The target is a DUF4240 domain-containing protein from Thermomonosporaceae.

Target sequence: MAWSVALACASAGEPTEVFRPGLVPDPDAAAAIARGLYPADTLTETGDTVLDFALWPYEDELFVGAFERALLLCDRRLFCLDDDARRIADTAAAALPGSRCGVLVLHTVIRGCWFRWYESGELRRDVFVTAEDGVVVDQGERLPAERPFWRAIDAGAPDVPLPFDPEEFGLALAEEHMFGRGIADRGKDGFLPLELPLRRFKHA

Starting nanobody, numbered sequentially along the chain: EVKLVESGGGLVQPGGSLRLSCAASGSKVNFKPMGWYRQTPGKQRDLVADIGFGGSTRYGDSVKGRFTISRDNTKNTVYLQMNSLKPEDTAVYYCYGRLGDDRDYWGQGTQVTVSS

Here is the predicted structure of the unmutated complex.
Amino acid sequence: MAWSVALACASAGEPTEVFRPGLVPDPDAAAAIARGLYPADTLTETGDTVLDFALWPYEDELFVGAFERALLLCDRRLFCLDDDARRIADTAAAALPGSRCGVLVLHTVIRGCWFRWYESGELRRDVFVTAEDGVVVDQGERLPAERPFWRAIDAGAPDVPLPFDPEEFGLALAEEHMFGRGIADRGKDGFLPLELPLRRFKHA
Amino acid sequence: EVKLVESGGGLVQPGGSLRLSCAASGSKVNFKPMGWYRQTPGKQRDLVADIGFGGSTRYGDSVKGRFTISRDNTKNTVYLQMNSLKPEDTAVYYCYGRLGDDRDYWGQGTQVTVSS
């Protein structure tokens, strides 16, 4: 178990056509999204980073990467799985018109995966699984990348709460539906999702 | 108890090389970023290099092209290969890492001295 992730990723178009070399960050759009998400907070812009350093923010950090046809948002508060986390997910999903948005939380300590899928700002899928508690949330229509994982459960599940690895489940969803490639896979075109630029904001 | 333990420091002549290692113990999960800072007496710690869990690297300007950071996530260990060492590289080198508990972890430091 390796990855800790608190990420919303939206694209207006096929992920493989959106996430490719030459993406130009728009820091003014990133700031507008950050301030819209936390209008009562004082947010200080504190520089730039890449996704690999942003995936698991501290509670006082927010990362936003805004592009013409894509949005990345990393916020530790997504992990709380409460009304505020849902608000953050809904806001990210609505921020890019006509987009599809995946929200992925991976937590290595509890070995859990929370995934939400939105189409044009409308929630279509909400799933939360953990190695210890099994299937905690299972709402909406299963996405194509989920189907191999559910076969063991649908066939009368073995003697464990979850017969698959939550991390593998979440990474498969991110690959198929969010980025069009593995988050750490550098393509022949030289593109690597982990190198996508994000703007850092700090709560006062 | 979670610990970061550095090794590989020492005395070397200008133009020489050293390899630092930092091993994490007492954690069931990998540090997310890991890296190296250095400090000379009376000054703040400066970033030398760090590396994300996925292998993305950042370097301080004074070491780019001379130092290389790498990590082995199976051993929860980070390495710093230091080539073309200069007297200005003389410092205490501290291993650094961040876990998902919002805490920064620091090693005890290892002395690197570059002198004739």

Every structure and binding effect described here is computed rather than measured.

## Trial 1: CDR2 and CDR3

The binder's G54 and G100 make backbone hydrogen bonds to target D52 and R76, respectively, while R103 grazes target Y58. Should G54->R + G100->D + R103->P be considered a gain-of-binding variant?

No, predicted binding falls sharply, and no reliable pose emerges. Arginine may crowd the turn beside target D52, but any of the three mutations could be responsible.

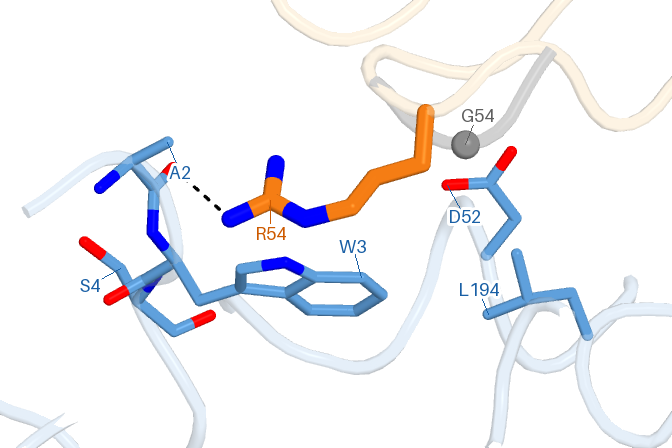
G54->R near target W3, D52 and L194, with the old side chain gray, the new one orange and target residues blue. Only one of the repeated predictions is pictured each time, with dashes for its possible hydrogen bonds; the discussion ignores those that don't recur across predictions.

## Trial 2: Within CDR3

Binder L99 brushes target Y58, while D102 rests against that ring and forms a salt bridge with target R76, close to the like-charged E59. Would swapping in L99->M + D102->G be an upgrade?

No, it is a predicted downgrade. Both new residues make only glancing contact. Binder N30 gains a hydrogen bond to target A2, but the salt bridge and G100's bond to target R76 disappear, probably outweighing any relief from charge repulsion.

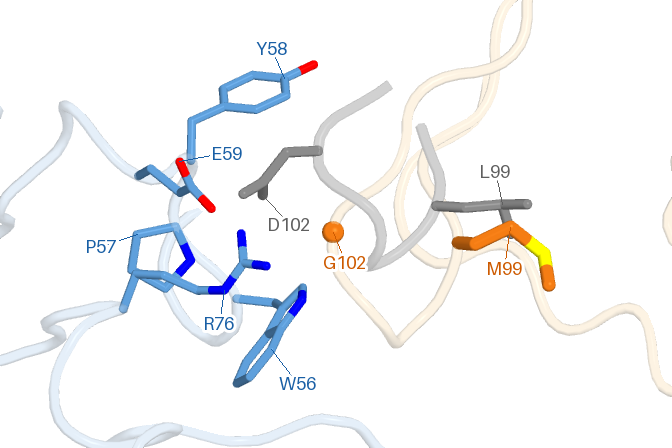
L99->M + D102->G near target W56, Y58, E59 and R76.

## Trial 3: Position 52

Binder G52, in CDR2, lightly touches target D52 and F53. How does G52->K alter recognition of the target?

Modelled recognition worsens greatly, leaving no trustworthy pose. Lysine could in principle pair with the aspartate, but there is probably no room for so long a side chain.

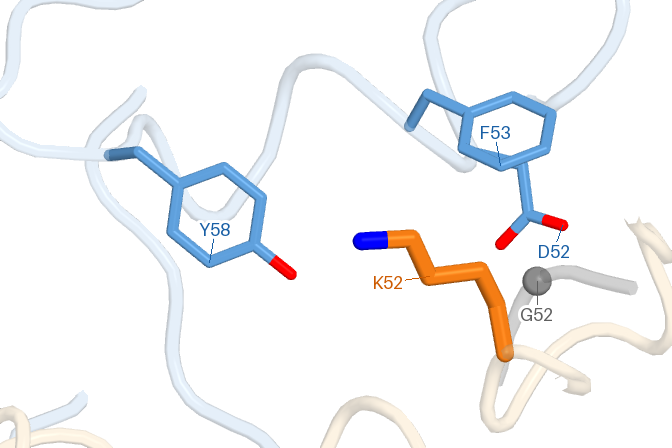
G52->K near target D52, F53 and Y58.

## Trial 4: Positions 54 and 102

Binder G54 bonds through its backbone to target D52, and binder D102 pairs with target R76. Does G54->R + D102->M retain less affinity than the template, the best design so far?

Yes, it is predicted to retain far less and cannot be placed reliably. Either mutation could contribute: arginine may disturb the CDR2 turn, and methionine cannot form a salt bridge.

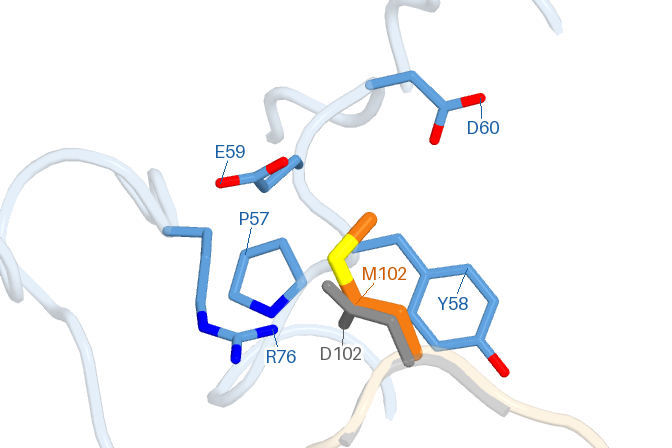
D102->M, laid onto the earlier design's pose, near target Y58, E59 and R76.

## Trial 5: Position 32

Binder K32, in CDR1, hydrogen-bonds to the backbone of target A2 and lies against S4. Does K32->S count as a gain of binding?

No, the computed effect is about neutral, so the template stays. Serine gives up both contacts and only skims target D52, suggesting that this lysine contributes little overall.

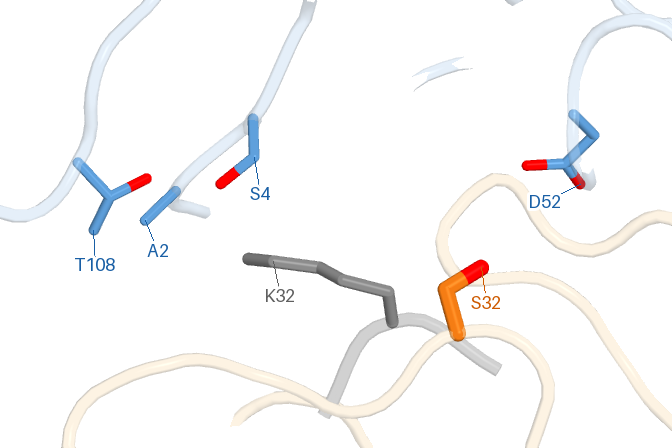
K32->S near target A2, S4 and D52.

## Trial 6: Position 52 again

Binder G52 offers no side chain to the nearby target D52 and F53. Suppose someone swaps in G52->A. Is that an upgrade?

Yes, it is a predicted upgrade and becomes the template. Alanine nestles against both residues, although binder R98 loses its salt bridge to target E61. A methyl group seems to fill a gap too small for lysine.

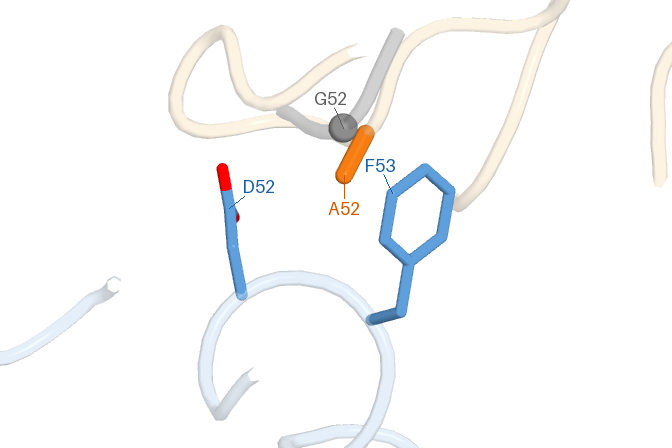
G52->A beside target D52 and F53.

## Trial 7: CDR1 and CDR3

Binder R98 leans on and hydrogen-bonds to target Y58. Binder P33 grazes target F53, and L99 grazes target W56 and Y58. How does P33->G + R98->L + L99->I change recognition?

Predicted recognition is much poorer. L98 still meets Y58 but lacks the hydrogen bond, G33 has no lasting contact, and I99 only brushes W56. Losing arginine's polar tip or proline's rigidity may be the cause.

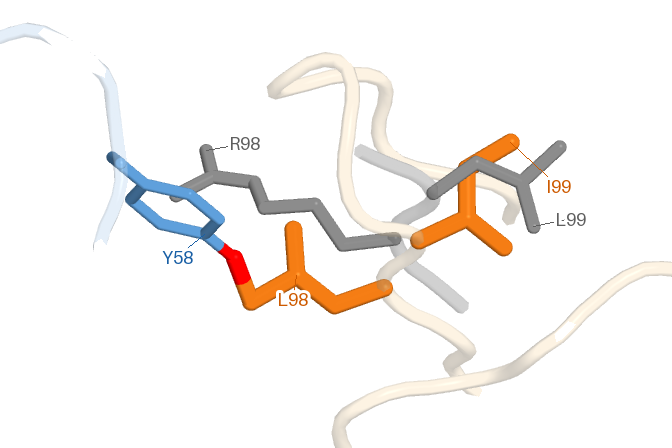
R98->L + L99->I beside target Y58.

## Trial 8: CDR1 and CDR2

Binder V29 skims target T108 and V109, N30 skims target W56, and G54 bonds to target D52. Does V29->I + N30->Q + G54->S retain less affinity than the template?

Yes, expected affinity is far lower, with no dependable pose. Every variant replacing G54 shares this result, hinting that the turn needs glycine's small size or backbone freedom, though none isolates it.

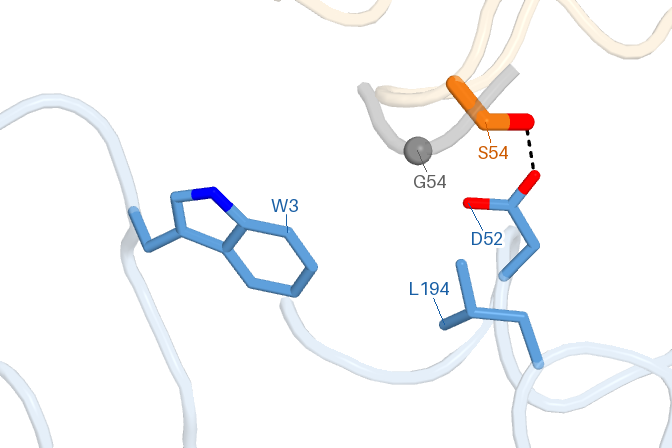
G54->S near target W3, D52 and L194.

## Trial 9: Positions 52, 98 and 99

Binder A52 fits against target D52 and F53, R98 bonds to target Y58, and L99 brushes target W56 and Y58. Is A52->I + R98->Y + L99->Y a gain-of-binding variant?

No, it suffers a large predicted loss, and its placement is uncertain. Isoleucine may overfill the space that suits alanine, though the tyrosines could also disrupt CDR3.

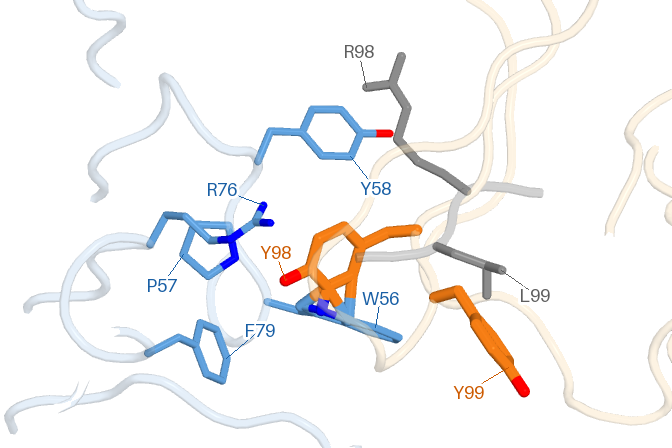
R98->Y + L99->Y near target W56, Y58 and R76.

## Trial 10: Position 50

Binder D50, in CDR2, sits against target F53. Would D50->L be an upgrade for binding?

No, the prediction is more of a wash, and aspartate stays. Leucine meets the same ring, so extra hydrophobicity apparently adds little here.

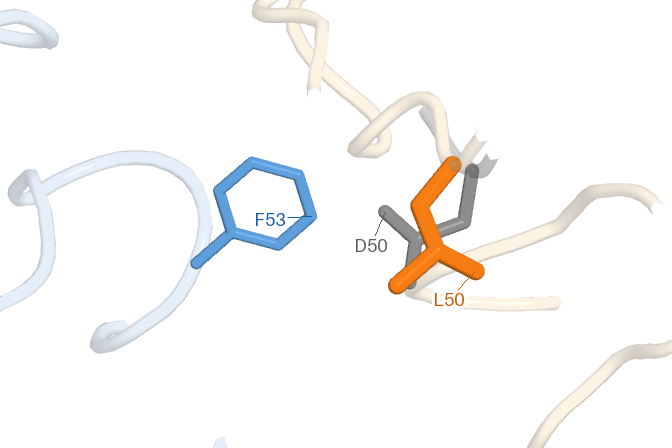
D50->L beside target F53.

## Trial 11: An amide at position 52

The methyl of binder A52 lies against target D52 and F53. How does A52->N alter recognition?

Computed recognition deteriorates severely, with no credible pose. Asparagine is larger and more polar, and together with the lysine result, this points to a tight space best filled by a methyl group.

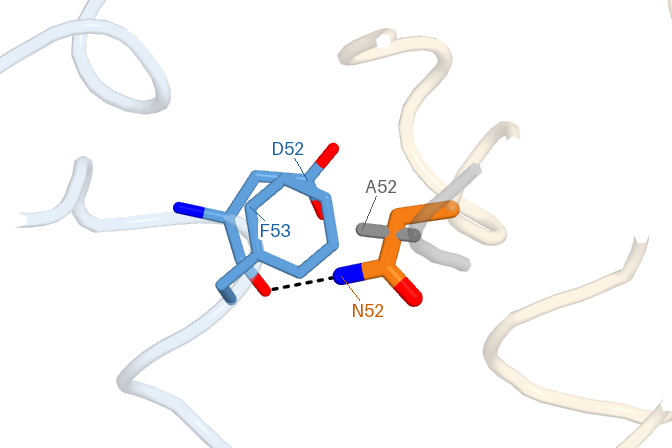
A52->N beside target D52 and F53.

## Trial 12: Positions 30 and 56

Binder N30 grazes target W56. Binder S56 contacts target D52 and F53, bonding to D52 through both backbone and hydroxyl. Does N30->P + S56->V retain less affinity than the template?

No, it is predicted to hold more, and both mutations carry forward. V56 loses the hydroxyl bond but keeps the backbone one and reaches target L194 and E195, while P30 brushes target A2. Binder R98 regains its salt bridge, and R103's backbone bonds to target Y58. Broader packing by valine or loop stiffening by proline could explain the gain.

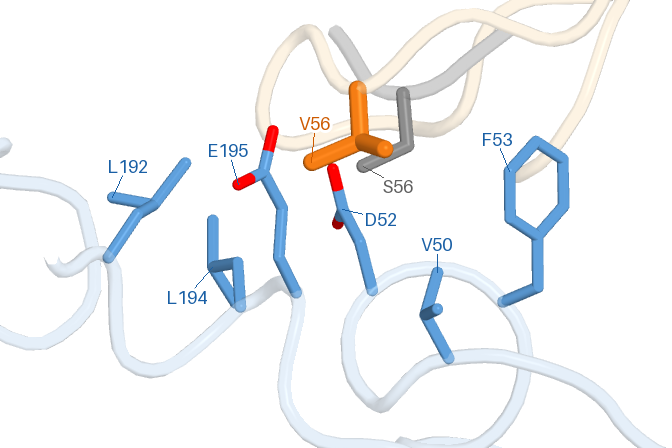
S56->V near target D52, F53, L194 and E195.

## Trial 13: Position 100

Binder G100, in CDR3, makes a backbone hydrogen bond to target R76. Should G100->V be considered a gain-of-binding variant?

No, modelled binding is about the same, and the template stands. Valine keeps the bond and adds contact with target W56. That benefit may be cancelled by the loss of binder R98's salt bridge and R103's hydrogen bond.

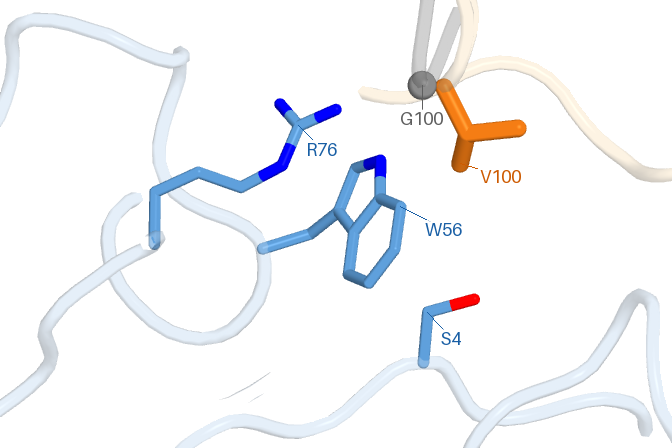
G100->V near target S4, W56 and R76.

## Trial 14: Positions 53, 99 and 100

The binder's own F53 covers target M1, A2 and W3, while L99 skims target Y58 and G100 bonds to target R76. Suppose F53->L + L99->G + G100->V is swapped in. Is that an upgrade?

No, it is a steep predicted downgrade. L53 reaches only M1 and V100 loses the R76 bond, although binder R98 gains bonds to the target backbone. Since G100->V alone is neutral, the missing aromatic ring or a floppier CDR3 is the likelier cause.

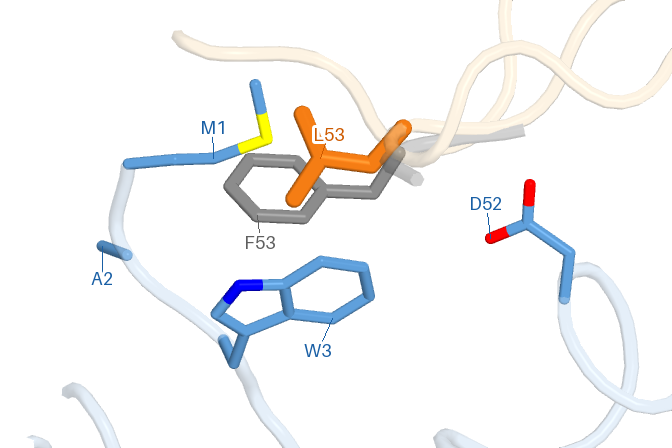
Binder F53->L near target M1, A2 and W3.

## Trial 15: Positions 55 and 98

Binder G55 bonds through its backbone to target D52, while R98 lies along target Y58 and pairs with E61. What does G55->N + R98->V do to recognition?

Predicted recognition worsens greatly. N55 keeps the backbone bond and V98 still touches Y58, but the salt bridge goes, and binder K32 now sits near the like-charged target R76. These electrostatic changes may matter, as may strain in the CDR2 turn.

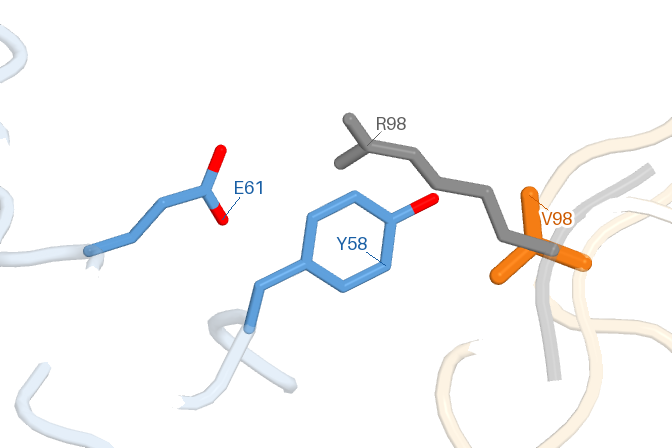
R98->V near target Y58 and E61.

## Trial 16: All three loops

Binder V29 contacts target T108, R58 rests on target F53, and G100 bonds to target R76. Does V29->Y + R58->L + G100->V retain less affinity than the template?

No, its computed affinity is higher, and it becomes the template. Y29 and L58 keep their predecessors' partners, while V100 trades the R76 bond for packing against target T108 and V109. Binder R98 leaves target E61 and bonds to the backbone of W56 and P57. Because G100->V alone is neutral, the gain probably needs at least one of the other mutations.

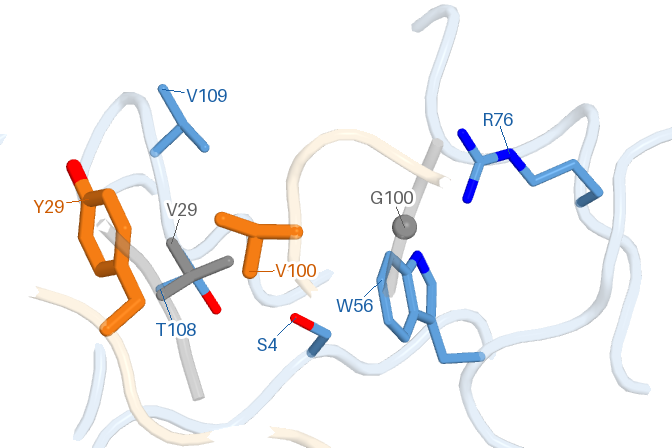
V29->Y + G100->V near target W56, R76, T108 and V109.

## Trial 17: Position 56

Binder V56 sits against target D52, L194 and E195. Is V56->L a gain-of-binding variant?

No, predicted binding drops heavily. Leucine keeps those partners and the backbone bond to D52, and even adds target V50, so the contacts do not explain the loss.

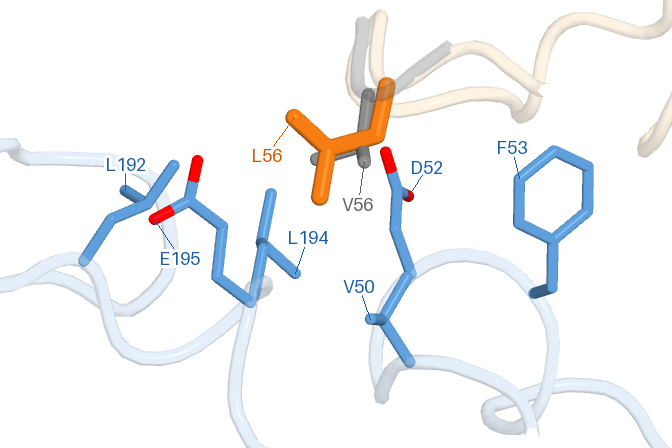
V56->L near target V50, D52, L194 and E195.

## What this target wants

The best design comes from trial 16 and carries V29->Y + N30->P + G52->A + S56->V + R58->L + G100->V. It is predicted to bind far better than the starting nanobody, with a confidently modelled interface.

Final sequence: EVKLVESGGGLVQPGGSLRLSCAASGSKYPFKPMGWYRQTPGKQRDLVADIAFGGVTLYGDSVKGRFTISRDNTKNTVYLQMNSLKPEDTAVYYCYGRLVDDRDYWGQGTQVTVSS

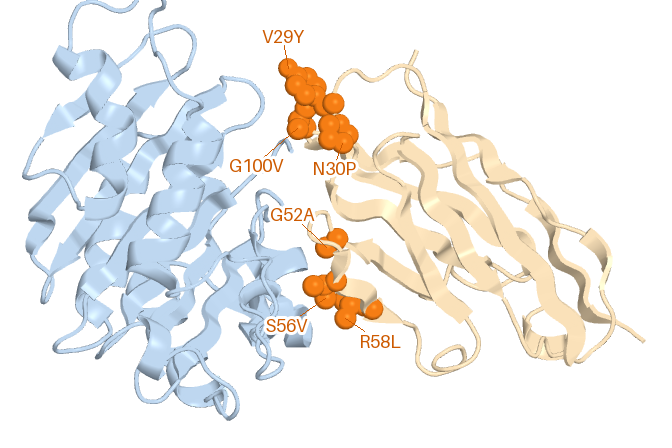
The final complex, with the target pale blue, the binder pale orange and side chains that differ from the start as orange spheres.

The predictions favor a compact CDR2 around target D52 and F53. That means alanine at binder position 52, glycines at 54 and 55, and valine at 56, with the backbone of the last three bonding to D52. Binder F53 supplies an aromatic ring for the target's N-terminus, and L58 lies against target F53.

In CDR3, they favor keeping R98 against target W56, P57 and Y58, D102 paired with target R76, and D104 bonded to target Y58. Binder Y29 and V100 cover the target patch around T108, though their benefit appears only in combination with L58. Binder positions 32 and 50 tolerate the substitutions tried.

The clearest things to avoid are lysine or asparagine at binder position 52 and leucine at 56. Variants replacing binder F53, G54, G55, R98 or D102 also lose predicted binding, but always carry other mutations, so the case for keeping each is less certain.